# Mutating a minibinder against a helix-turn-helix regulator

An exposed beta-strand edge and the largely hydrophobic face of a neighbouring helix form the surface that this 65-residue minibinder covers. They belong to the target, a helix-turn-helix transcriptional regulator from the Terrabacteria group.

Target sequence: MNTQNSNKPVSGSLDLNRLERDVLIRLLSQAAVFWKPIKVFQDAKETINEVIFELKIDETEFYLVRRTPTDAKAVCLSPRELAIARLIAQGLPNKTISSTLEISPCTVSTYLRRIFGKLGVSSRAAMVARLMQDNVLQS

Starting binder, the first lead: SSIKFEPNSIVFLFLSRTKNGKWKIKGVYIYKGKPIVIEDPDKEFDSEEEAFEFVFERLAEILNQ

Backbone model:
Amino acid sequence: MNTQNSNKPVSGSLDLNRLERDVLIRLLSQAAVFWKPIKVFQDAKETINEVIFELKIDETEFYLVRRTPTDAKAVCLSPRELAIARLIAQGLPNKTISSTLEISPCTVSTYLRRIFGKLGVSSRAAMVARLMQDNVLQS
Amino acid sequence: SSIKFEPNSIVFLFLSRTKNGKWKIKGVYIYKGKPIVIEDPDKEFDSEEEAFEFVFERLAEILNQ
């Protein structure tokens, strides 16, 4: 659809630049999946916005924003759920979490199932990884 | 189509995850405070990586005009 135009690089460019460009784009795209967002904000409804990068070129600002449905269940842990998740991230067993929070071990297990369901994970390691990826455990 | 960007303008490139786990792209140019859609491909990408590839390809095209 698009025709080649006169904006091709001039001199010092090889035909390999197209191949190198394609390779760089693929590598950049693979890496970009794992970039930490620069800014995170939630708009008024149900969407988490993550600014992946900002560029300023020729007085124009470009923002790449990844939008996901509000994973409110994964991000909006109740205060008790968050406290439990933080203790799990420290490596504490359920019995220690139970005594630390002064709740029964059965209650801890119920919270864990709820947390796992909200995050879509099936193990403590997966929960910790998911919460670190979402920056829930920072500070 | 191509829109030449005015100085001090802003372009948002949105990668949005759909409920089917796929990805859609929408590009929005803010002109005099009003949003103008400049990219809205009728295509869902199977992976986030593929969506990034589309975005980076479009950025390269825009920058080489």

Every structure and every effect on binding here is computed by a prediction model, not measured.

## Glu53Lys

Problem: What does reversing a charge on the binder's helix do?

Solution: Glu53Lys is predicted to be harmless, but is not kept. Contact with target Ile25 disappears, while the backbone hydrogen bond to target Ser29 survives.

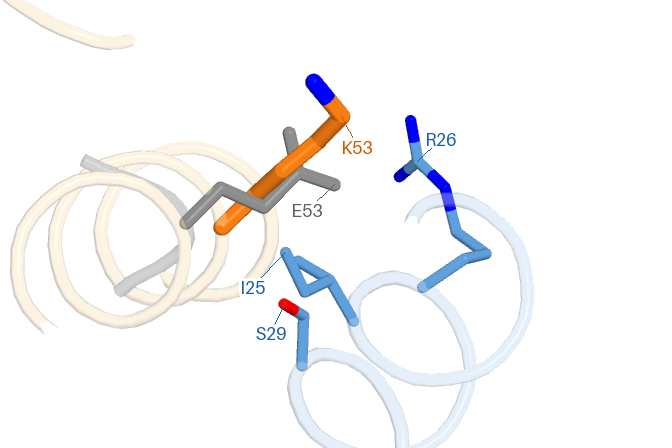
Glu53Lys, with the old side chain gray, the new one orange, and target Ile25, Arg26 and Ser29 blue. Here and below, any dashes link polar atoms that lie close in one sampled model; the text counts only contacts that most of the models share.

## Arg17Gln

Problem: Does the binder's first strand need this positive charge?

Solution: Computed binding holds steady with Arg17Gln, so the current lead stays. Both residues pair with target Arg67 through backbone atoms, which requires no side-chain charge.

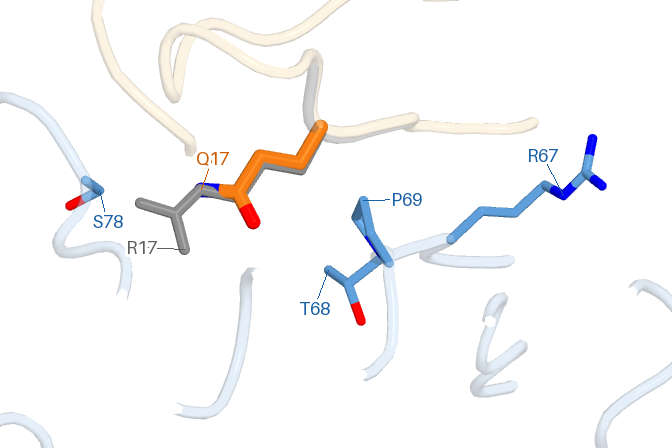
Arg17Gln near target Arg67, Thr68 and Pro69, with the old binder overlaid on the new pose.

## Val11Gln

Problem: Can a polar residue replace valine in that strand?

Solution: Val11Gln is predicted to be harmful. Backbone pairing persists, but the binder shifts and its Phe5 leaves target Thr60 and Phe62. An amide probably suits that aromatic neighbour less than valine does.

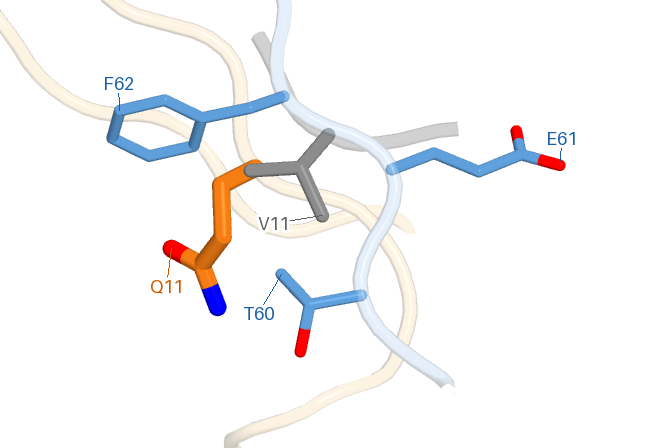
Val11Gln beside target Thr60, Glu61 and Phe62.

## Asn8Glu

Problem: How does an acid fare in the preceding loop?

Solution: With Asn8Glu, computed binding goes down. A backbone hydrogen bond to target Glu59 gives way to simple contact, and binder Phe5 again disengages. Repulsion between the glutamates may contribute.

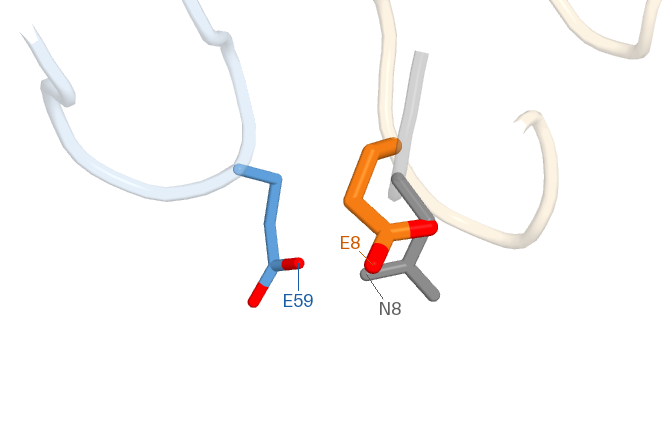
Asn8Glu beside target Glu59.

## Glu57Ile

Problem: What if a helix glutamate becomes hydrophobic?

Solution: Glu57Ile leaves the modelled interface about as good, and is not adopted. It trades a salt bridge with target Arg21 for packing against target Ile25, and removes a like-charge encounter with target Asp22. These effects may cancel.

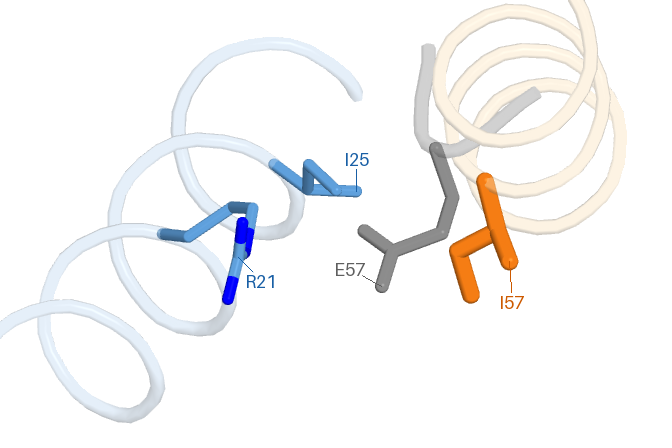
Glu57Ile with target Arg21 and Ile25.

## Leu63Phe

Problem: Does a ring near the helix's end make a difference?

Solution: Leu63Phe is predicted to be neutral, and the current lead stands. Either hydrophobic side chain rests against target Ile57.

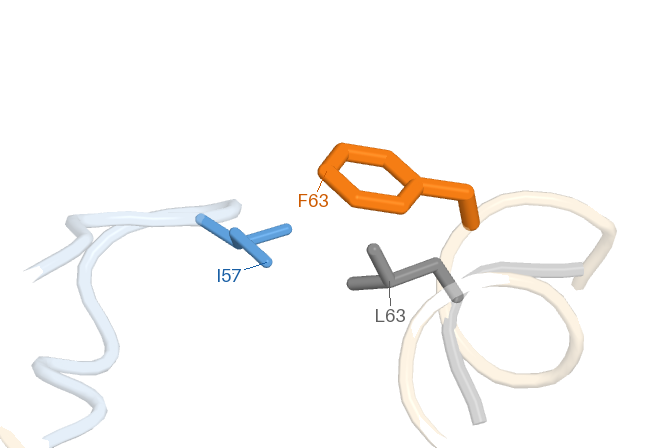
Leu63Phe next to target Ile57.

## Leu13Tyr

Problem: What does tyrosine do midway along the first strand?

Solution: Computed binding goes down sharply with Leu13Tyr. Leucine lies against target Leu64, between backbone bonds to target Tyr63 and Val65. The mutant cannot be placed reliably, so its contacts are unknown.

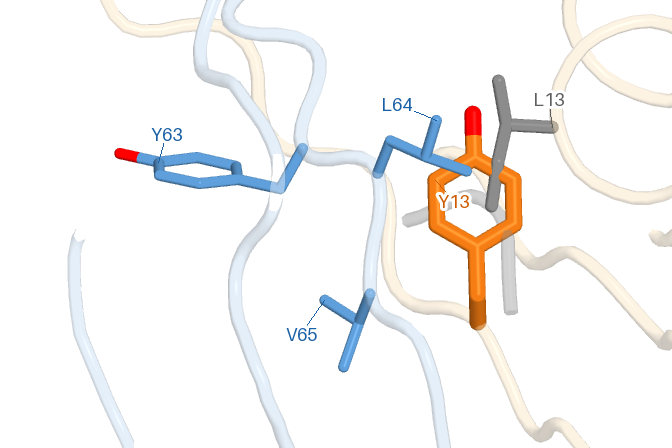
Leu13Tyr overlaid on the earlier pose, with target Tyr63, Leu64 and Val65.

## Leu13Phe

Problem: And phenylalanine at the same position?

Solution: Leu13Phe is predicted to be harmless, though leucine stays. The backbone bonds and contact with target Leu64 remain. A ring apparently fits, suggesting that tyrosine's difficulty is its hydroxyl in hydrophobic surroundings.

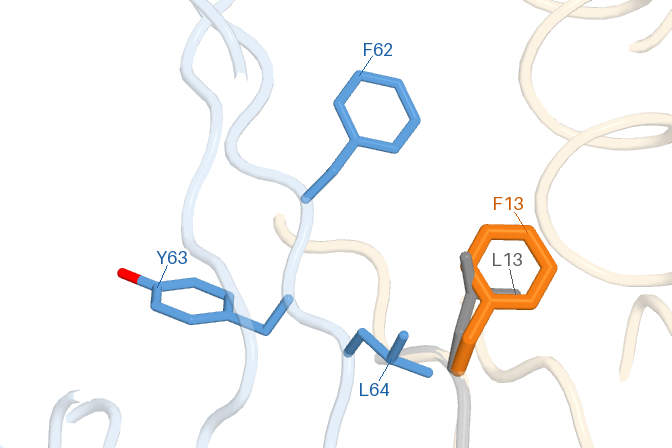
Leu13Phe with target Phe62, Tyr63 and Leu64, the old binder overlaid on the new pose.

## Ser2Tyr

Problem: Does a larger residue matter in the binder's N-terminal tail?

Solution: Ser2Tyr is predicted to be helpful, and this mutant becomes the current lead. Neither residue touches the target consistently, so the contacts do not explain the gain.

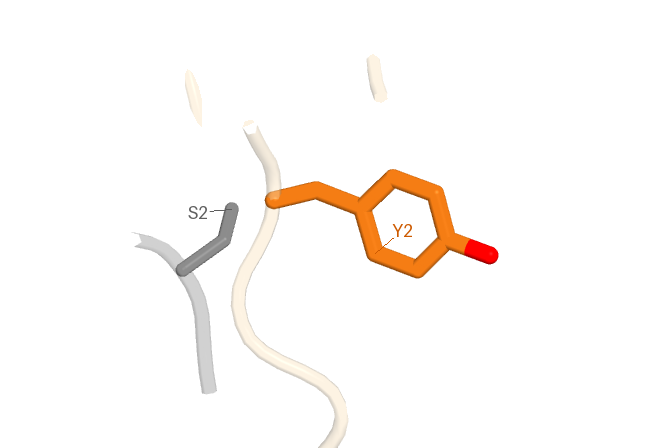
Ser2Tyr, with the old binder overlaid on the new pose and no target residue close enough to draw.

## Phe12Asp

Problem: Can a small acid replace a ring on the first strand?

Solution: The modelled interface deteriorates badly with Phe12Asp. Packing against target Tyr63 vanishes, the binder shifts, and its Arg17 and Trp23 lose contacts. Aspartate offers little hydrophobic surface and generally disfavors strands, and both may matter.

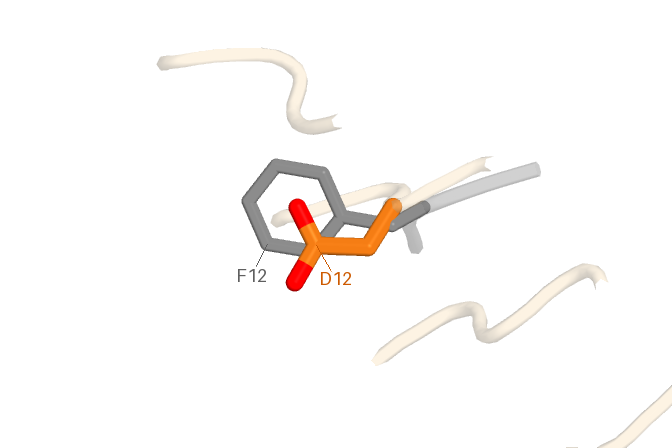
Phe12Asp, with the old binder overlaid on the new pose and no target residue within drawing range.

## Trp23Tyr

Problem: Will a smaller aromatic serve on the second strand?

Solution: Trp23Tyr is predicted to be harmful. Tryptophan reaches target Arg66 and Thr68, whereas tyrosine makes no lasting contact, perhaps for lack of surface. Binder Arg17 also loses its backbone bond to target Arg67.

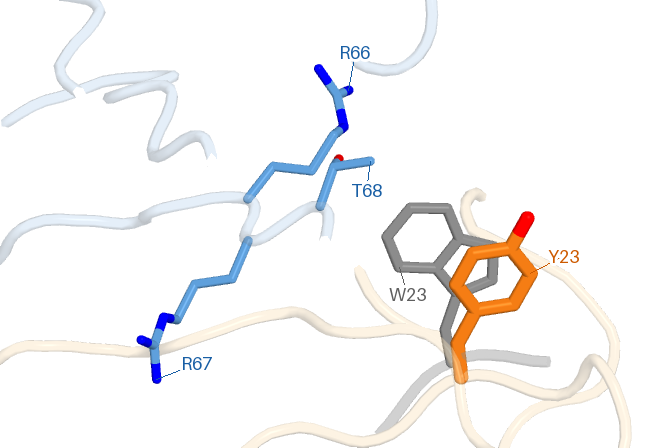
Trp23Tyr near target Arg66, Arg67 and Thr68.

## Ile10Tyr

Problem: What about an aromatic early in the first strand?

Solution: Computed binding hardly moves with Ile10Tyr, which is set aside. The side chain exchanges target Tyr63 for target Glu61 and Ala125, apparently an even trade.

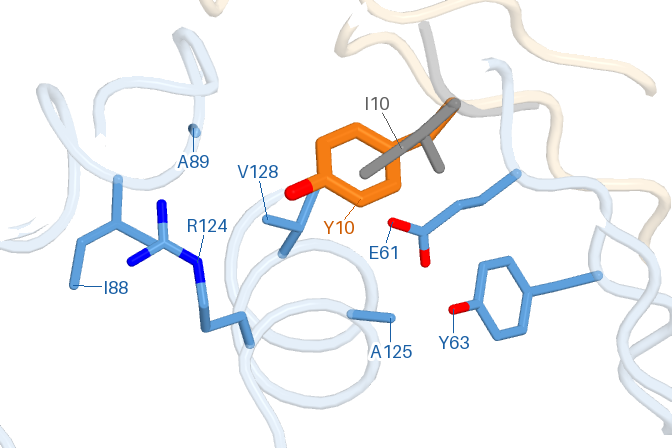
Ile10Tyr with target Glu61, Tyr63 and Ala125, the old binder overlaid on the new pose.

## Ile62Leu

Problem: Does side-chain branching matter late in the helix?

Solution: Ile62Leu is predicted to be harmless, leaving the current lead in place. Isoleucine sits against target Phe62 and leucine only grazes it, so that close contact seems dispensable.

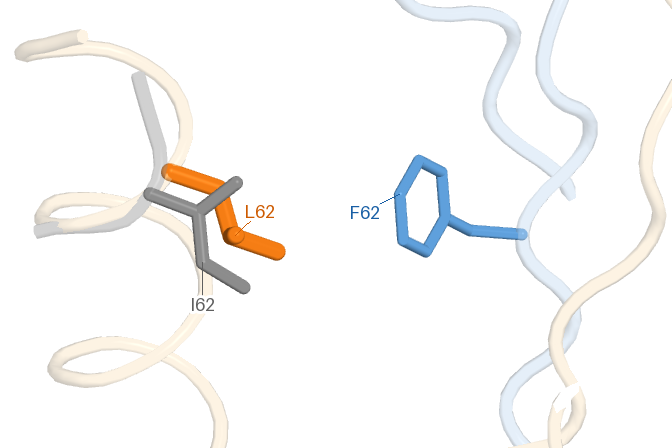
Ile62Leu beside target Phe62.

## Ile62Ala

Problem: What if that position shrinks to a methyl group?

Solution: Ile62Ala sends computed binding down. Alanine leaves target Phe62 and merely brushes target Ile57, while binder Val55 and Arg17 lose contacts. Since leucine is tolerated, hydrophobic bulk here may support the surrounding packing.

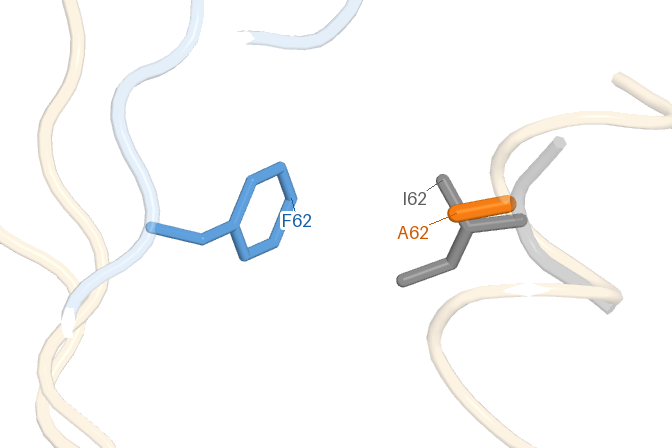
Ile62Ala with target Phe62.

## Phe56Val

Problem: Can valine stand in for a mid-helix ring?

Solution: With Phe56Val, the modelled interface deteriorates. Phenylalanine touches target Ile25, Leu28, Ser29, Ala32, Trp35 and Phe53. Of these, valine retains only Ile25 and Leu28, and the binder moves. It probably underfills this hydrophobic patch.

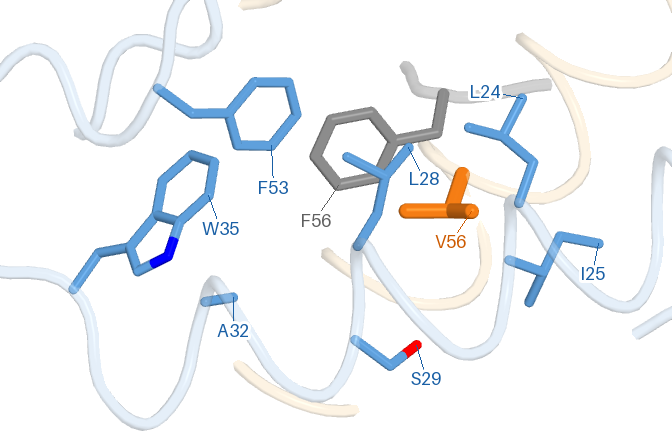
Phe56Val among target Ile25, Leu28, Ser29, Ala32, Trp35 and Phe53.

## Glu48Val

Problem: How does valine fare in place of an acid early in the helix?

Solution: Computed binding goes up with Glu48Val, which joins Ser2Tyr in the current lead. Valine gives up a salt bridge with target Arg66, keeps target Val33 and adds target Ser29.

The binder repositions, and its Arg17 and Trp23 lose contacts while its tail engages. Binder Tyr2 meets target Asn17, binder Ile3 pairs backbones with target Leu16, and binder Lys4 touches target Asp15. The gain may owe more to this rearrangement than to valine's own packing.

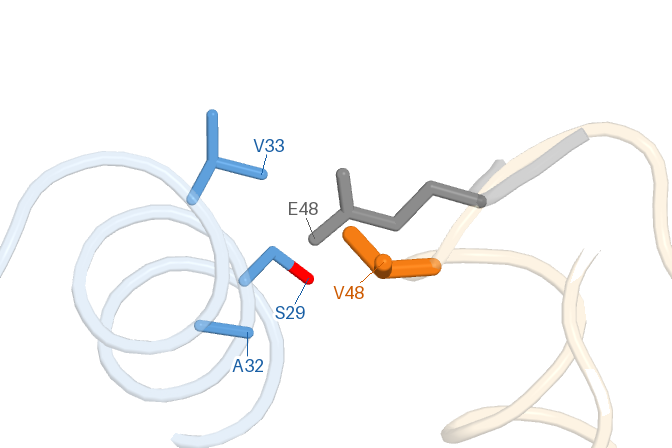
Glu48Val with target Ser29, Ala32 and Val33, the old binder overlaid on the new pose.

## Lys32Arg

Problem: Does swapping basic residues in a binder loop matter?

Solution: Lys32Arg is predicted to be neutral and is not retained. The charge is conserved, and neither residue has a regular partner on the target.

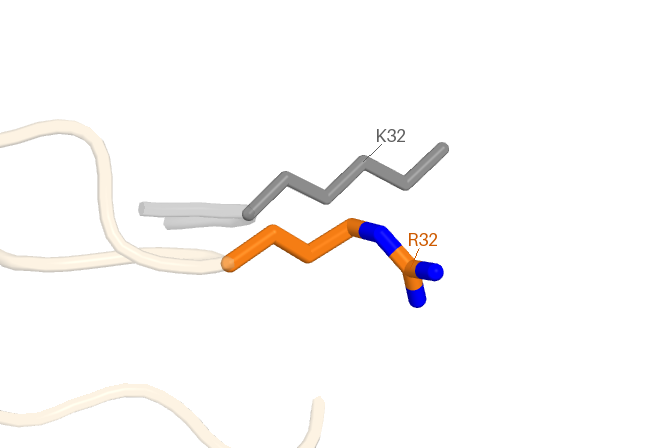
Lys32Arg, with no target residue near enough to show.

## Ser9Leu

Problem: What happens when leucine starts the first strand?

Solution: Ser9Leu is predicted to be very harmful. Serine hydrogen-bonds to target Thr60 and pairs backbones with target Glu59 and Glu61. Leucine leans on that threonine but keeps only the Glu61 bond, and binder Phe5 and Pro7 lose contacts with the target's N-terminal loop. A small polar residue probably fits this junction better.

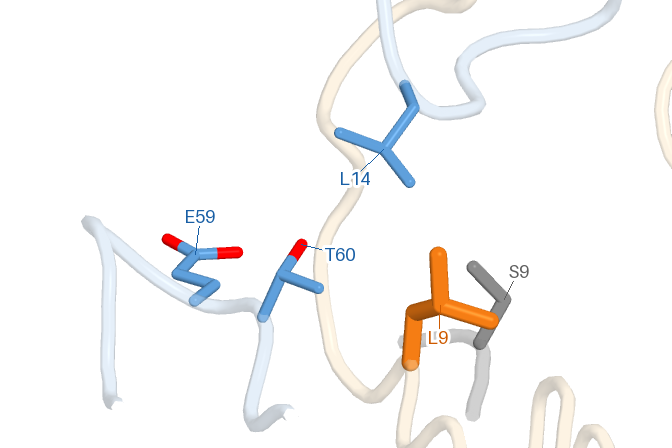
Ser9Leu with target Leu14, Glu59 and Thr60.

## Ile30Met

Problem: What does a more flexible side chain do on the second strand?

Solution: Computed binding is essentially unchanged by Ile30Met, so isoleucine stays. Neither residue keeps steady contact with the target.

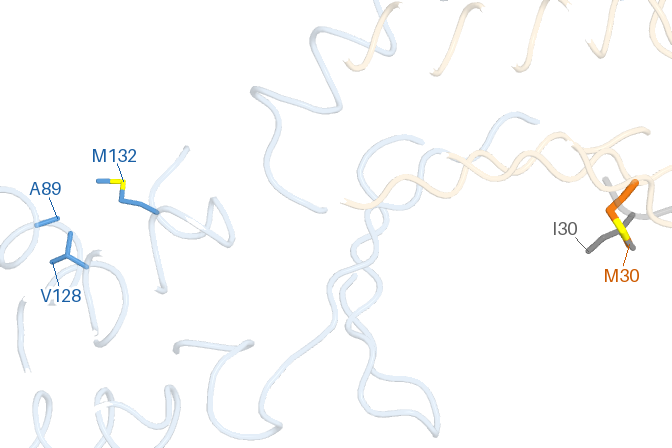
Ile30Met with target Ala89, Val128 and Met132.

## What this target wants from a binder

The best design carries Ser2Tyr and Glu48Val. Its interface is confidently modelled and predicted to be far better than the starting one.

Final sequence: SYIKFEPNSIVFLFLSRTKNGKWKIKGVYIYKGKPIVIEDPDKEFDSVEEAFEFVFERLAEILNQ

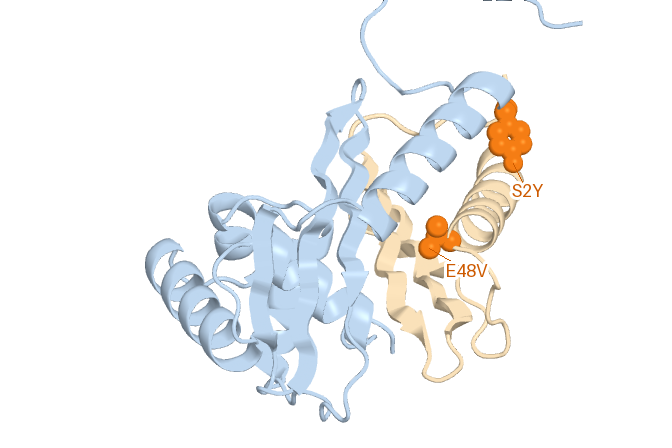
The final complex, with the target pale blue, the binder pale orange, and Ser2Tyr and Glu48Val as orange spheres.

The predictions favor a binder strand that pairs along the target's backbone from Glu59 to Arg67. On the binder, that means small, polar Ser9, hydrophobic Val11, aromatic Phe12, and leucine or phenylalanine at position 13.

They also favor a hydrophobic helix face, with binder Phe52 and Phe56 covering target Ile25 and Leu28, binder Val48 against target Ser29 and Val33, and isoleucine or leucine at binder position 62. The tail extends the interface in the final model, pairing with target Leu14 and Leu16 while binder Tyr2 lies against target Asn17, Arg18 and Arg21.

In the binder, the predictions argue most strongly against leucine at 9, aspartate at 12 and tyrosine at 13. They also disfavor glutamate at 8, glutamine at 11, and smaller side chains at 23, 56 and 62, although these are tested only before the rearrangement that accompanies Glu48Val.